The target is an RloB domain-containing protein from Gammaproteobacteria.

Target sequence: MSKPKRRAGRKSRRVSVTSLLIVGEGVHDRAFLNHMKGLYDDRHNGQTIKVESSDGGSPGNIIRAACKQKEAAYDRRFVLMDGDVEITEKDWSSAKKHGIEIIISNPVCLEGMLLSVLGERAGVDGSQCKAKLKPYLGGPPTNKASYEKSFPKPVLDETDKEEIVKLRALMSNSTQ

Starting nanobody, numbered sequentially along the chain: EVQLVESGGGLVQAGGSLRLSCVASGITVKDNALAWYRQPPGNERDWVATIVRKKTVYADSVKGRFTVSRDNAKNTLYLQMNSLEPEDTATYYCWDFTNKIWGQGTLVTVSS

The two are predicted to dock like this:
């Protein structure tokens, strides 16, 4: 029997709610991040999580997406970027200036990183990584449910892949 | 339709060994994330082990004593349990993460 969400303590104590924004490069990143959110977001841990995508583009565009129209809303802001893209000094400076942390998917891209989680070799480029990952997905890569097939919580809990370690600590609102 | 059928449970003395089987139909054990869980008497189900392709992961309480494996030709998942302790007494279940299907379970009792 699942426990219902509790509201009993709201009136009797100060509620401190932190807000976390994670912006992925595209719709595949958003789908995977939402899959992880479903596994690690605990509504009772004092945090809300928003997952967005920048609809592709350069590192600068992804960083701007994390900045725009969100100036008042978020205590922590992260962006997830493919490892095969060049991040310029201006991009790094912009992220630092706005308090945005960058997580880089290695090797190559999101799909290459996920192949590494499974102990598989990444493809030589993003297109090959996507093709290699496809049999491990239960459906379209744009649907978070597709990642349940090969990336269940026990697999994501046990991996030492740095990107996943970071993301699960963030989403569970745990001290690293 | 997806179906998982566990077998191989029974009574065994502490320090003994037992091998559980989970026969799958409607999915392939080769391509899917599958897990063993156990439910001790009067308690919730606890995760034991997961296998996805080449990746195997274990709960700390069973690491080094239990081994998950599969036979793709028989479409069967195995749990080899060695150095059994009374605390391993439970009903053991096979789980398919994709279809969210449990097997019926098989009872393991470890006597001291």
């Amino acid at each position: 029997m699942s426990k219902p969400k509790r509201r009993a303590g709201r009136k009797s104590r100060r509620v401190s709610v932190t807000s976390l924004l994670i912006v992925g490069e595209g719709v595949h990143d958003r789908a995977f991040l939402n899959h992880m959110k479903g596994l690690y977001d605990d509504r009772h841990n004092g945090q809300t999580i928003k997952v967005e995508s920048s609809d592709g583009g350069s590192p600068g565009n992804i960083i701007r997406a994390a900045c725009k129209q969100k100036e008042a809303a978020y205590d922590r802001r992260f962006v997830l970027m493919d490892g095969d893209v060049e991040i310029t000094e201006k991009d790094w400076s912009s992220a630092k200036k706005h308090g945005i942390e960058i997580i880089i998917s290695n090797p190559v891209c999101l799909e290459g990183m996920l192949l590494s989680v499974l102990g598989e070799r990444a493809g030589v480029d993003g297109s090959q990584c996507k093709a290699k990952l496809k049999p491990y997905l239960g459906g379209p890569p744009t649907n978070k449910a597709s990642y349940e097939k090969s990336f269940p919580k026990p697999v994501l809990d046990e991996t030492d892949k740095e990107e996943i370690v970071k993301l699960r600590a963030l989403m569970s609102n745990s001290t690293q | 339709e997806v179906q998982l059928v566990e077998s191989g449970g029974g009574l065994v003395q502490a320090g003994g060994s037992l091998r559980l089987s989970c026969v799958a139909s409607g999915i392939t054990v080769k391509d899917n994330a599958l897990a063993w869980y156990r439910q001790p008497p009067g308690n919730e189900r606890d995760w034991v082990a997961t296998i996805v392709r080449k990746k195997t992961v274990y709960a700390d309480s069973v690491k080094g004593r239990f081994t998950v494996s599969r036979d793709n030709a028989k479409n069967t998942l195995y749990l080899q349990m060695n150095s059994l302790e009374p605390e391993d007494t439970a009903t053991y279940y096979c789980w398919d993460f994709t279809n969210k299907i449990w097997g019926q379970g098989t009872l393991v009792t470890v006597s001291s």

All structures and effects on binding described here were computed, and none has been tested by experiment.

The first trial made V52I/F97K in the nanobody, and affinity was estimated to be lower than that of the starting design, which remained the current lead. The binder's Val52, in CDR2, had rested against target Ser150, and its Phe97, in CDR3, against target Pro152 and Pro154. The variant could not be placed reliably on the target. Proline rings are good partners for an aromatic face and offer nothing to a charged amine, so lysine was a plausible liability, although the larger isoleucine may also have contributed.

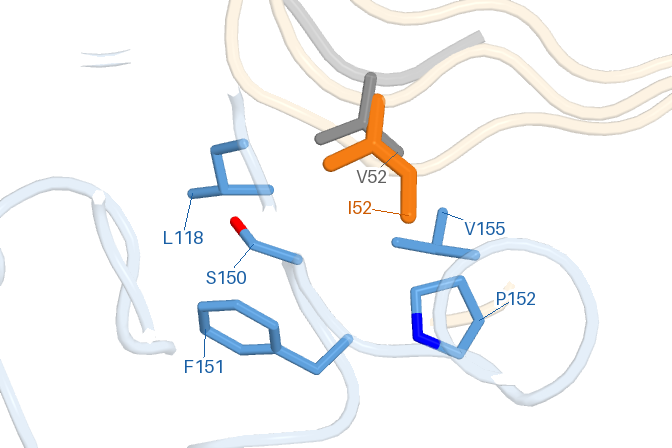
V52I overlaid on the earlier pose near target Ser150 and Pro152, with the old side chain gray, the new one orange and target residues blue. Here and below, any dashes link polar atoms that lie close in one sampled model; the text goes by what most predictions agree on, which may be fewer bonds.

The binder was next altered in CDR1 by A33V/L34M, and its predicted grip was loosened. Ala33 had touched target Pro152 while its backbone formed a hydrogen bond with that of target Lys149; Leu34 had no consistent contact. No dependable pose emerged. Where two backbones approach so closely, a branched side chain may not fit, but the effect of valine was not separated from that of methionine.

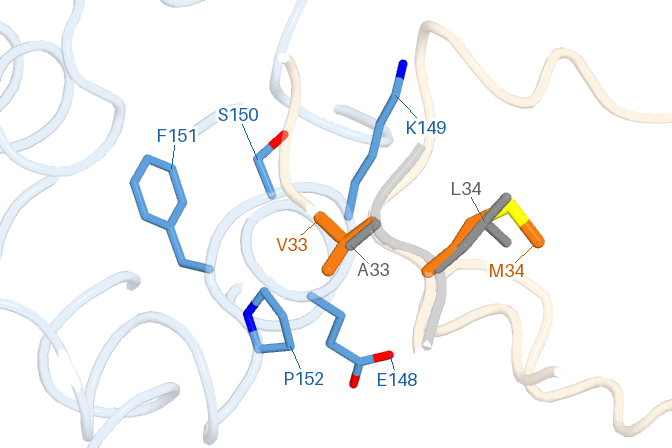
A33V/L34M overlaid on the earlier pose, near target Lys149 and Pro152.

When A33D was compared with the current lead, the predicted advantage went to the lead. The binding geometry again became uncertain, this time through a change at position 33 alone. Aspartate would have brought extra bulk and a strongly hydrated charge to the spot where a methyl group had met target Pro152, and either could explain the loss.

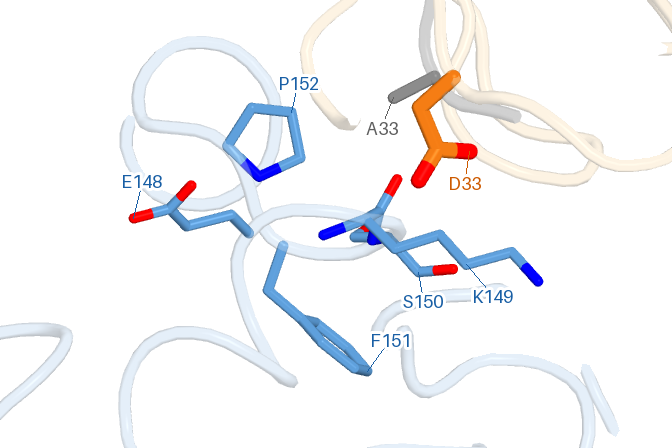
A33D overlaid on the earlier pose, beside target Glu148, Lys149 and Pro152.

With K55M, in CDR2, the modeled interaction was likely about as favorable as that of the current lead. Lys55 had only grazed the target's helical Val117 and Leu118, whereas methionine settled against target Val155. An uncharged side chain seemed compatible with this aliphatic patch, but the new contact brought no clear benefit, and the mutation was not kept.

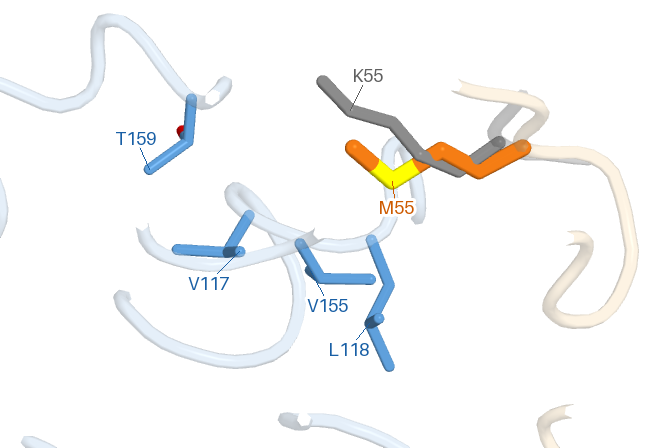
K55M beside target Val117, Leu118 and Val155.

According to the model, F97M probably lowered affinity. The contacts of Phe97 with target Pro152 and Pro154 gave way to an ill-defined pose. Methionine is nonpolar but narrow and flexible, which suggested that the two prolines needed more than hydrophobicity, perhaps the broad, rigid surface of a ring.

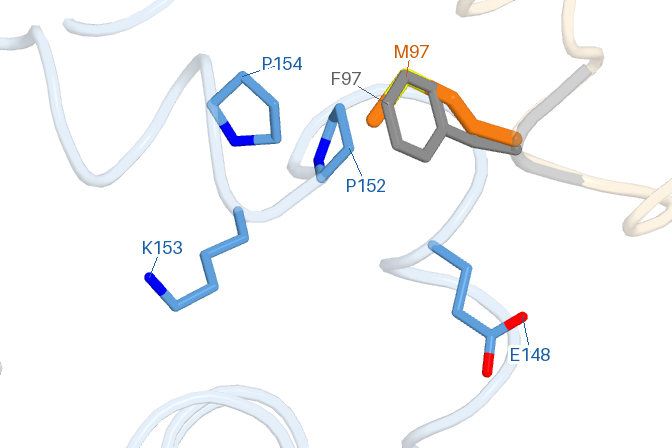
F97M overlaid on the earlier pose, near target Pro152 and Pro154.

Relative to the current lead, A33G/V57L was likely detrimental to binding. Glycine removed the binder's methyl group next to target Pro152, while leucine enlarged a CDR2 residue that had lain against the target helix at Pro154 and Glu158. The model found no convincing arrangement for the pair. Lost packing, a looser backbone and crowding were all possible causes.

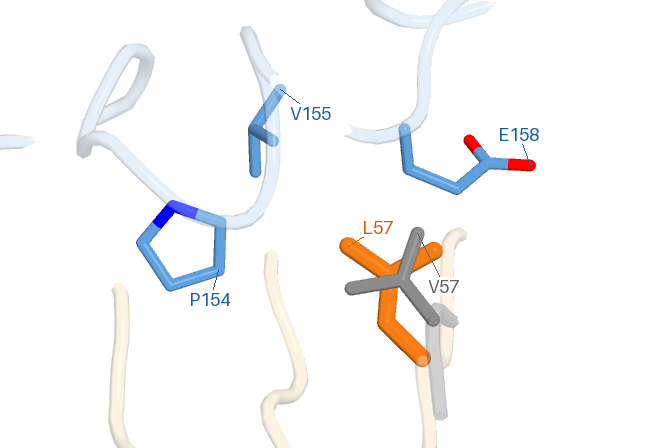
V57L, with target Pro154, Val155 and Glu158.

The affinity of the V57M/Y58K variant was estimated to fall below that of the current lead. Val57 was again lengthened, and its CDR2 neighbor Tyr58, which had only brushed target Glu158, became positively charged. Lysine could in principle pair with that glutamate, but the pose was too uncertain to show it. Both replacements of Val57 came with a second mutation, so a preference for valine remained tentative.

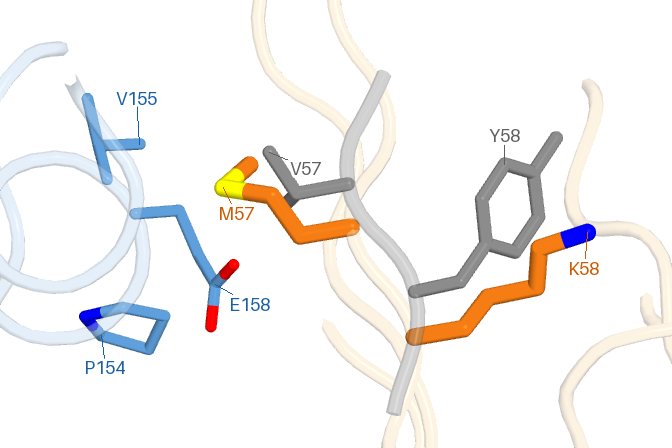
V57M/Y58K, with target Pro154, Val155 and Glu158.

The mutation R53F was introduced into CDR2, and the binder's modeled hold on the target tightened. Arg53 had leaned on target Tyr136; phenylalanine kept that contact and added one with target Lys149. A neutral ring can pack against both a tyrosine and the methylene groups of a lysine without bringing like charges together, which may account for the gain. Nearby, the binder's Val52 now reached target Pro152, and its Lys55 reached target Val155. This variant became the current lead.

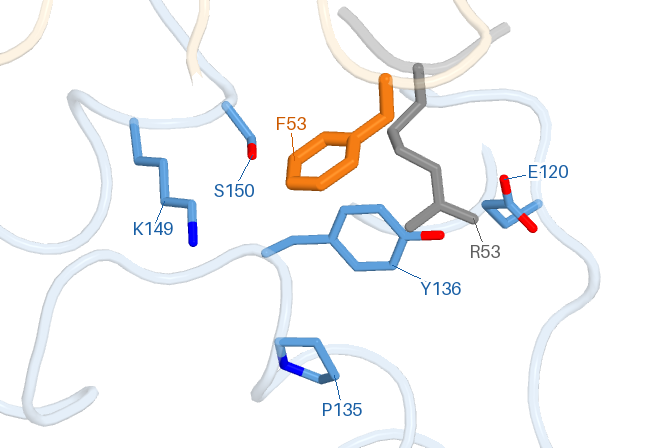
R53F among target Pro135, Tyr136, Lys149 and Ser150.

Between V52Y/F97Y and the current lead, the prediction favored the lead by a wide margin. Val52 had been nestled among target Ser150, Pro152 and Val155, and Phe97 had still covered Pro152 and Pro154. With two tyrosines, no credible complex was obtained. A large ring in place of valine seemed the likelier source of strain, although the added hydroxyl at position 97 could not be excluded.

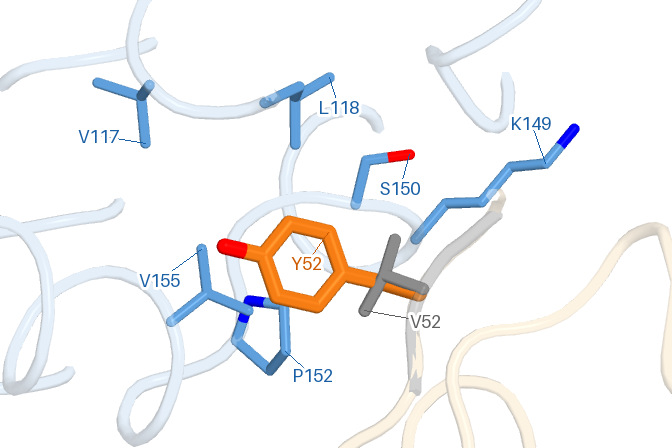
V52Y overlaid on the earlier pose, near target Ser150, Pro152 and Val155.

For F97L, the computed interaction was likely poorer than that of the current lead. Leucine, like methionine before it, left the binder without a well-defined position. That two nonpolar substitutes each fell short on their own strengthened the inference that target Pro152 and Pro154 were best served by a flat aromatic side chain.

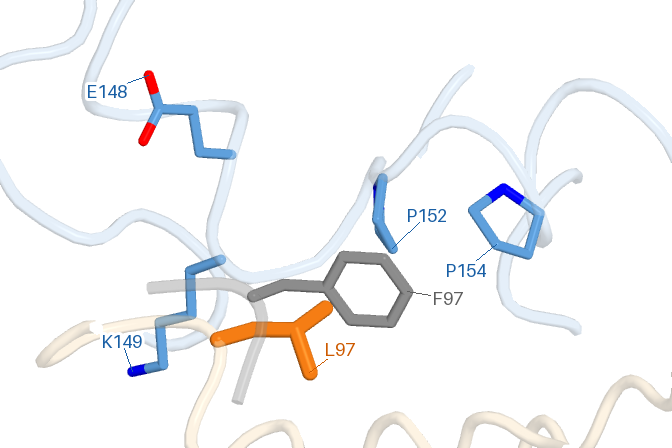
F97L, with target Pro152 and Pro154.

The model indicated that A33S/K54L probably reduced affinity. Serine exchanged the packing of Ala33 on target Pro152 for a hydrogen bond to the backbone of target Lys149. In CDR2, Lys54 had formed a salt bridge with Glu120, in a target loop, which leucine scarcely touched. The new hydrogen bond apparently did not repay what was lost, although the cost could not be divided between the two mutations.

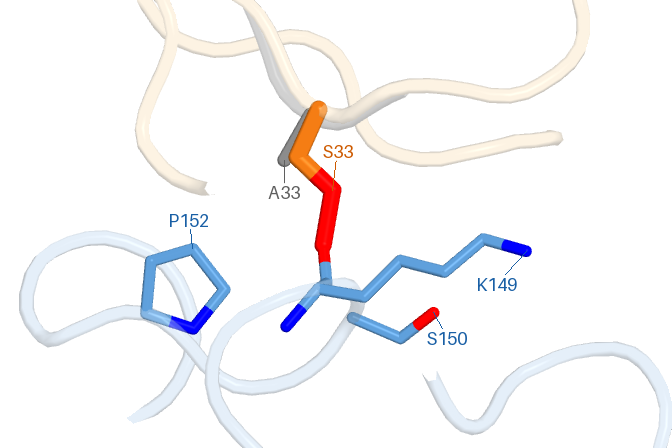
A33S beside target Lys149, Ser150 and Pro152.

The single mutation K54Y was likely unfavorable for binding compared with the current lead. Tyrosine made only glancing contact with target Glu120, so the salt bridge was lost, and a second one, between the binder's framework Lys63 and target Glu158, also disappeared. Both neutral replacements of Lys54 had thus accompanied weaker predicted binding, consistent with a useful role for positive charge there.

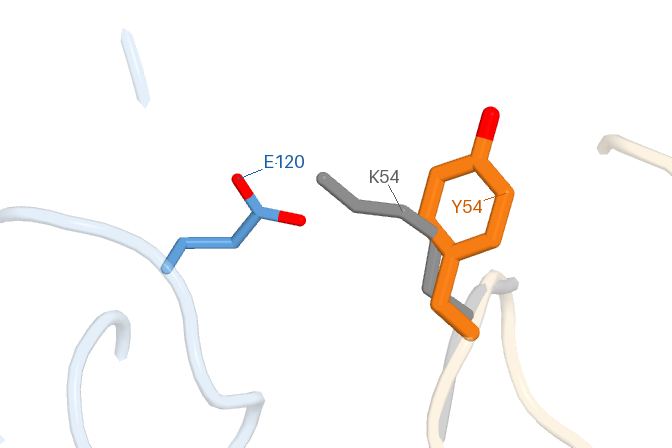
K54Y and target Glu120.

The K55R variant was estimated to have less affinity than the current lead. Lys55 had packed on target Val155, but with arginine the placement of the binder became doubtful. Although the charge was conserved, a broad guanidinium group is probably harder to accommodate among aliphatic side chains than the slender chain of lysine or methionine.

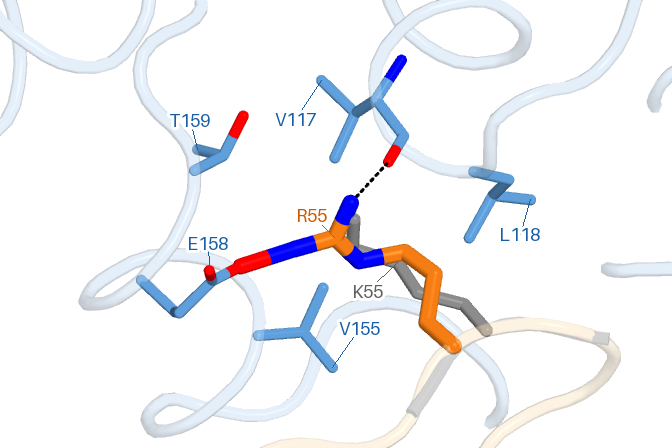
K55R near target Val117, Leu118, Val155 and Glu158.

The binder was then changed by A33W/V52N, and its predicted grip was greatly loosened. Both original residues had been small, nonpolar and in contact with target Pro152, with Val52 also meeting Ser150 and Val155. No trustworthy pose remained. Tryptophan probably exceeded the space available, and asparagine put an amide into largely nonpolar surroundings; either or both could have been responsible.

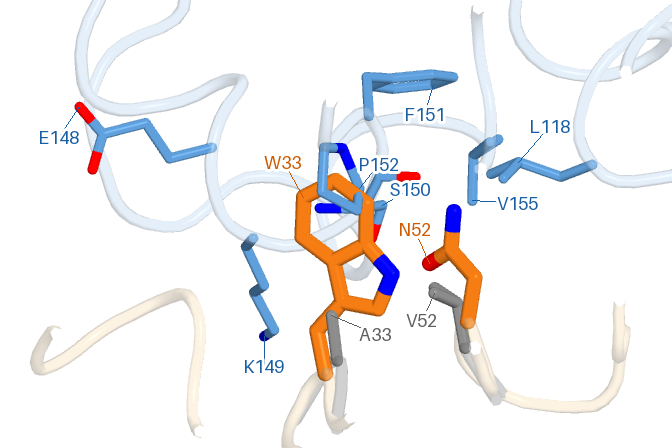
A33W/V52N overlaid on the earlier pose, near target Lys149, Ser150, Pro152 and Val155.

When K55L was set against the current lead, the predicted advantage lay strongly with the variant. Lysine had packed on target Val155 alone, whereas leucine engaged both Val155 and Leu118, and the binder's framework Trp47 gained a contact with target Glu158. Removing the charge may not have been the whole explanation, since methionine had made little difference, albeit before R53F was present. The branched end of leucine seemed better shaped to span the two aliphatic residues. The mutation was retained alongside R53F.

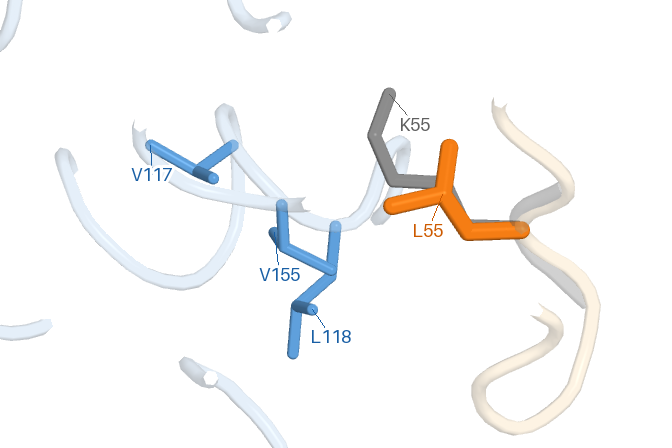
K55L beside target Val117, Leu118 and Val155.

With V29I/D31E, in CDR1, the modeled interaction was likely better than that of the current lead. Asp31 had hardly reached target Lys149, but glutamate, longer by one methylene group, formed a salt bridge with it. Position 29 made no lasting target contact as either valine or isoleucine. The new ion pair was the more evident explanation, though an indirect effect of Ile29 on the loop remained possible. Both mutations were carried forward.

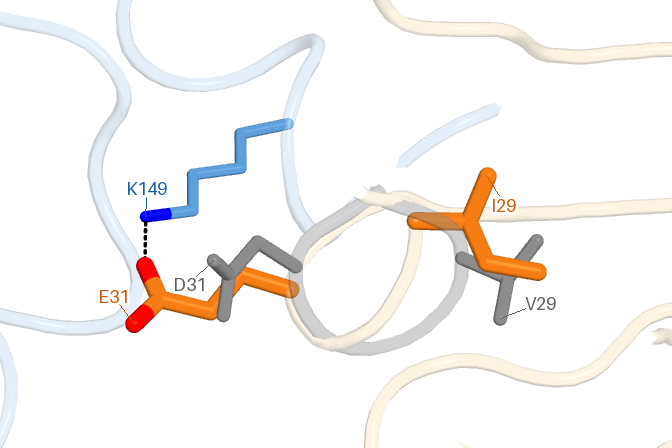
V29I/D31E, with target Lys149.

By the model's estimate, V52I on its own probably lowered affinity sharply. Val52 had fitted against target Ser150 and Pro152, and one additional carbon was enough to leave the pose unresolved. Together with the tyrosine and asparagine variants, this suggested a tight site suited to a small nonpolar residue. The current lead was unchanged.

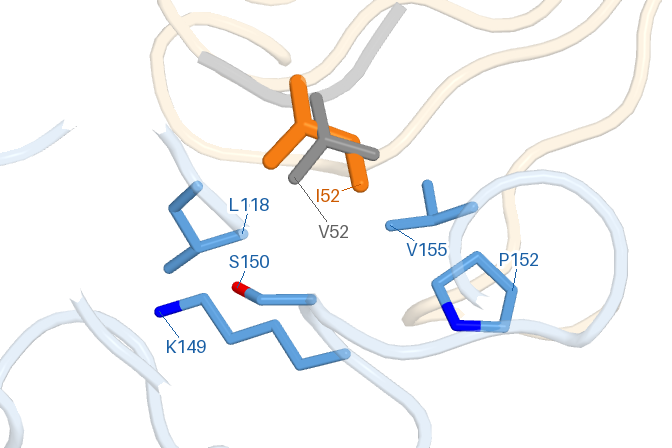
V52I among target Leu118, Ser150, Pro152 and Val155.

The best design overall combined V29I, D31E, R53F and K55L. It was predicted to bind far better than the starting nanobody, and its interface was modeled with confidence.

Final sequence: EVQLVESGGGLVQAGGSLRLSCVASGITIKENALAWYRQPPGNERDWVATIVFKLTVYADSVKGRFTVSRDNAKNTLYLQMNSLEPEDTATYYCWDFTNKIWGQGTLVTVSS

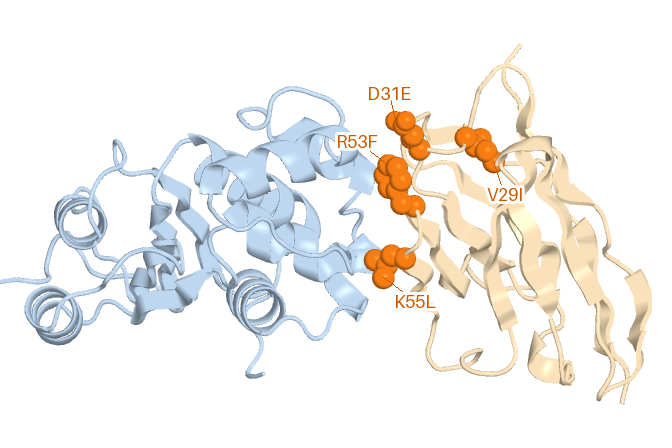
The final complex, with the target pale blue, the binder pale orange and the side chains that differ from the start shown as orange spheres.

For this target, the predictions favor a closely fitted nonpolar center around its Pro152 and Pro154. On the binder, that means phenylalanine at position 97 and small side chains at Ala33 and Val52. Trp47 and Val57 cover the adjoining target Pro154 and Glu158, although the first was never varied and the second never varied alone. Beside this center, the predictions favor phenylalanine at 53 against target Tyr136 and Lys149, and leucine at 55 across target Leu118 and Val155.

Complementary charges complete the modeled interface: binder Glu31 pairs with target Lys149, and the unmutated Lys100 and Lys63 with target Glu148 and Glu158. Lys54 appears worth keeping, although its bridge to target Glu120 was not evident in the final model. Binder Asp60 lies near the like charge of target Glu158, a possible weakness that went unexamined. The predictions argue against added bulk or polarity at binder positions 33 and 52, nonaromatic residues at 97, arginine at 55 and loss of the positive charge at 54.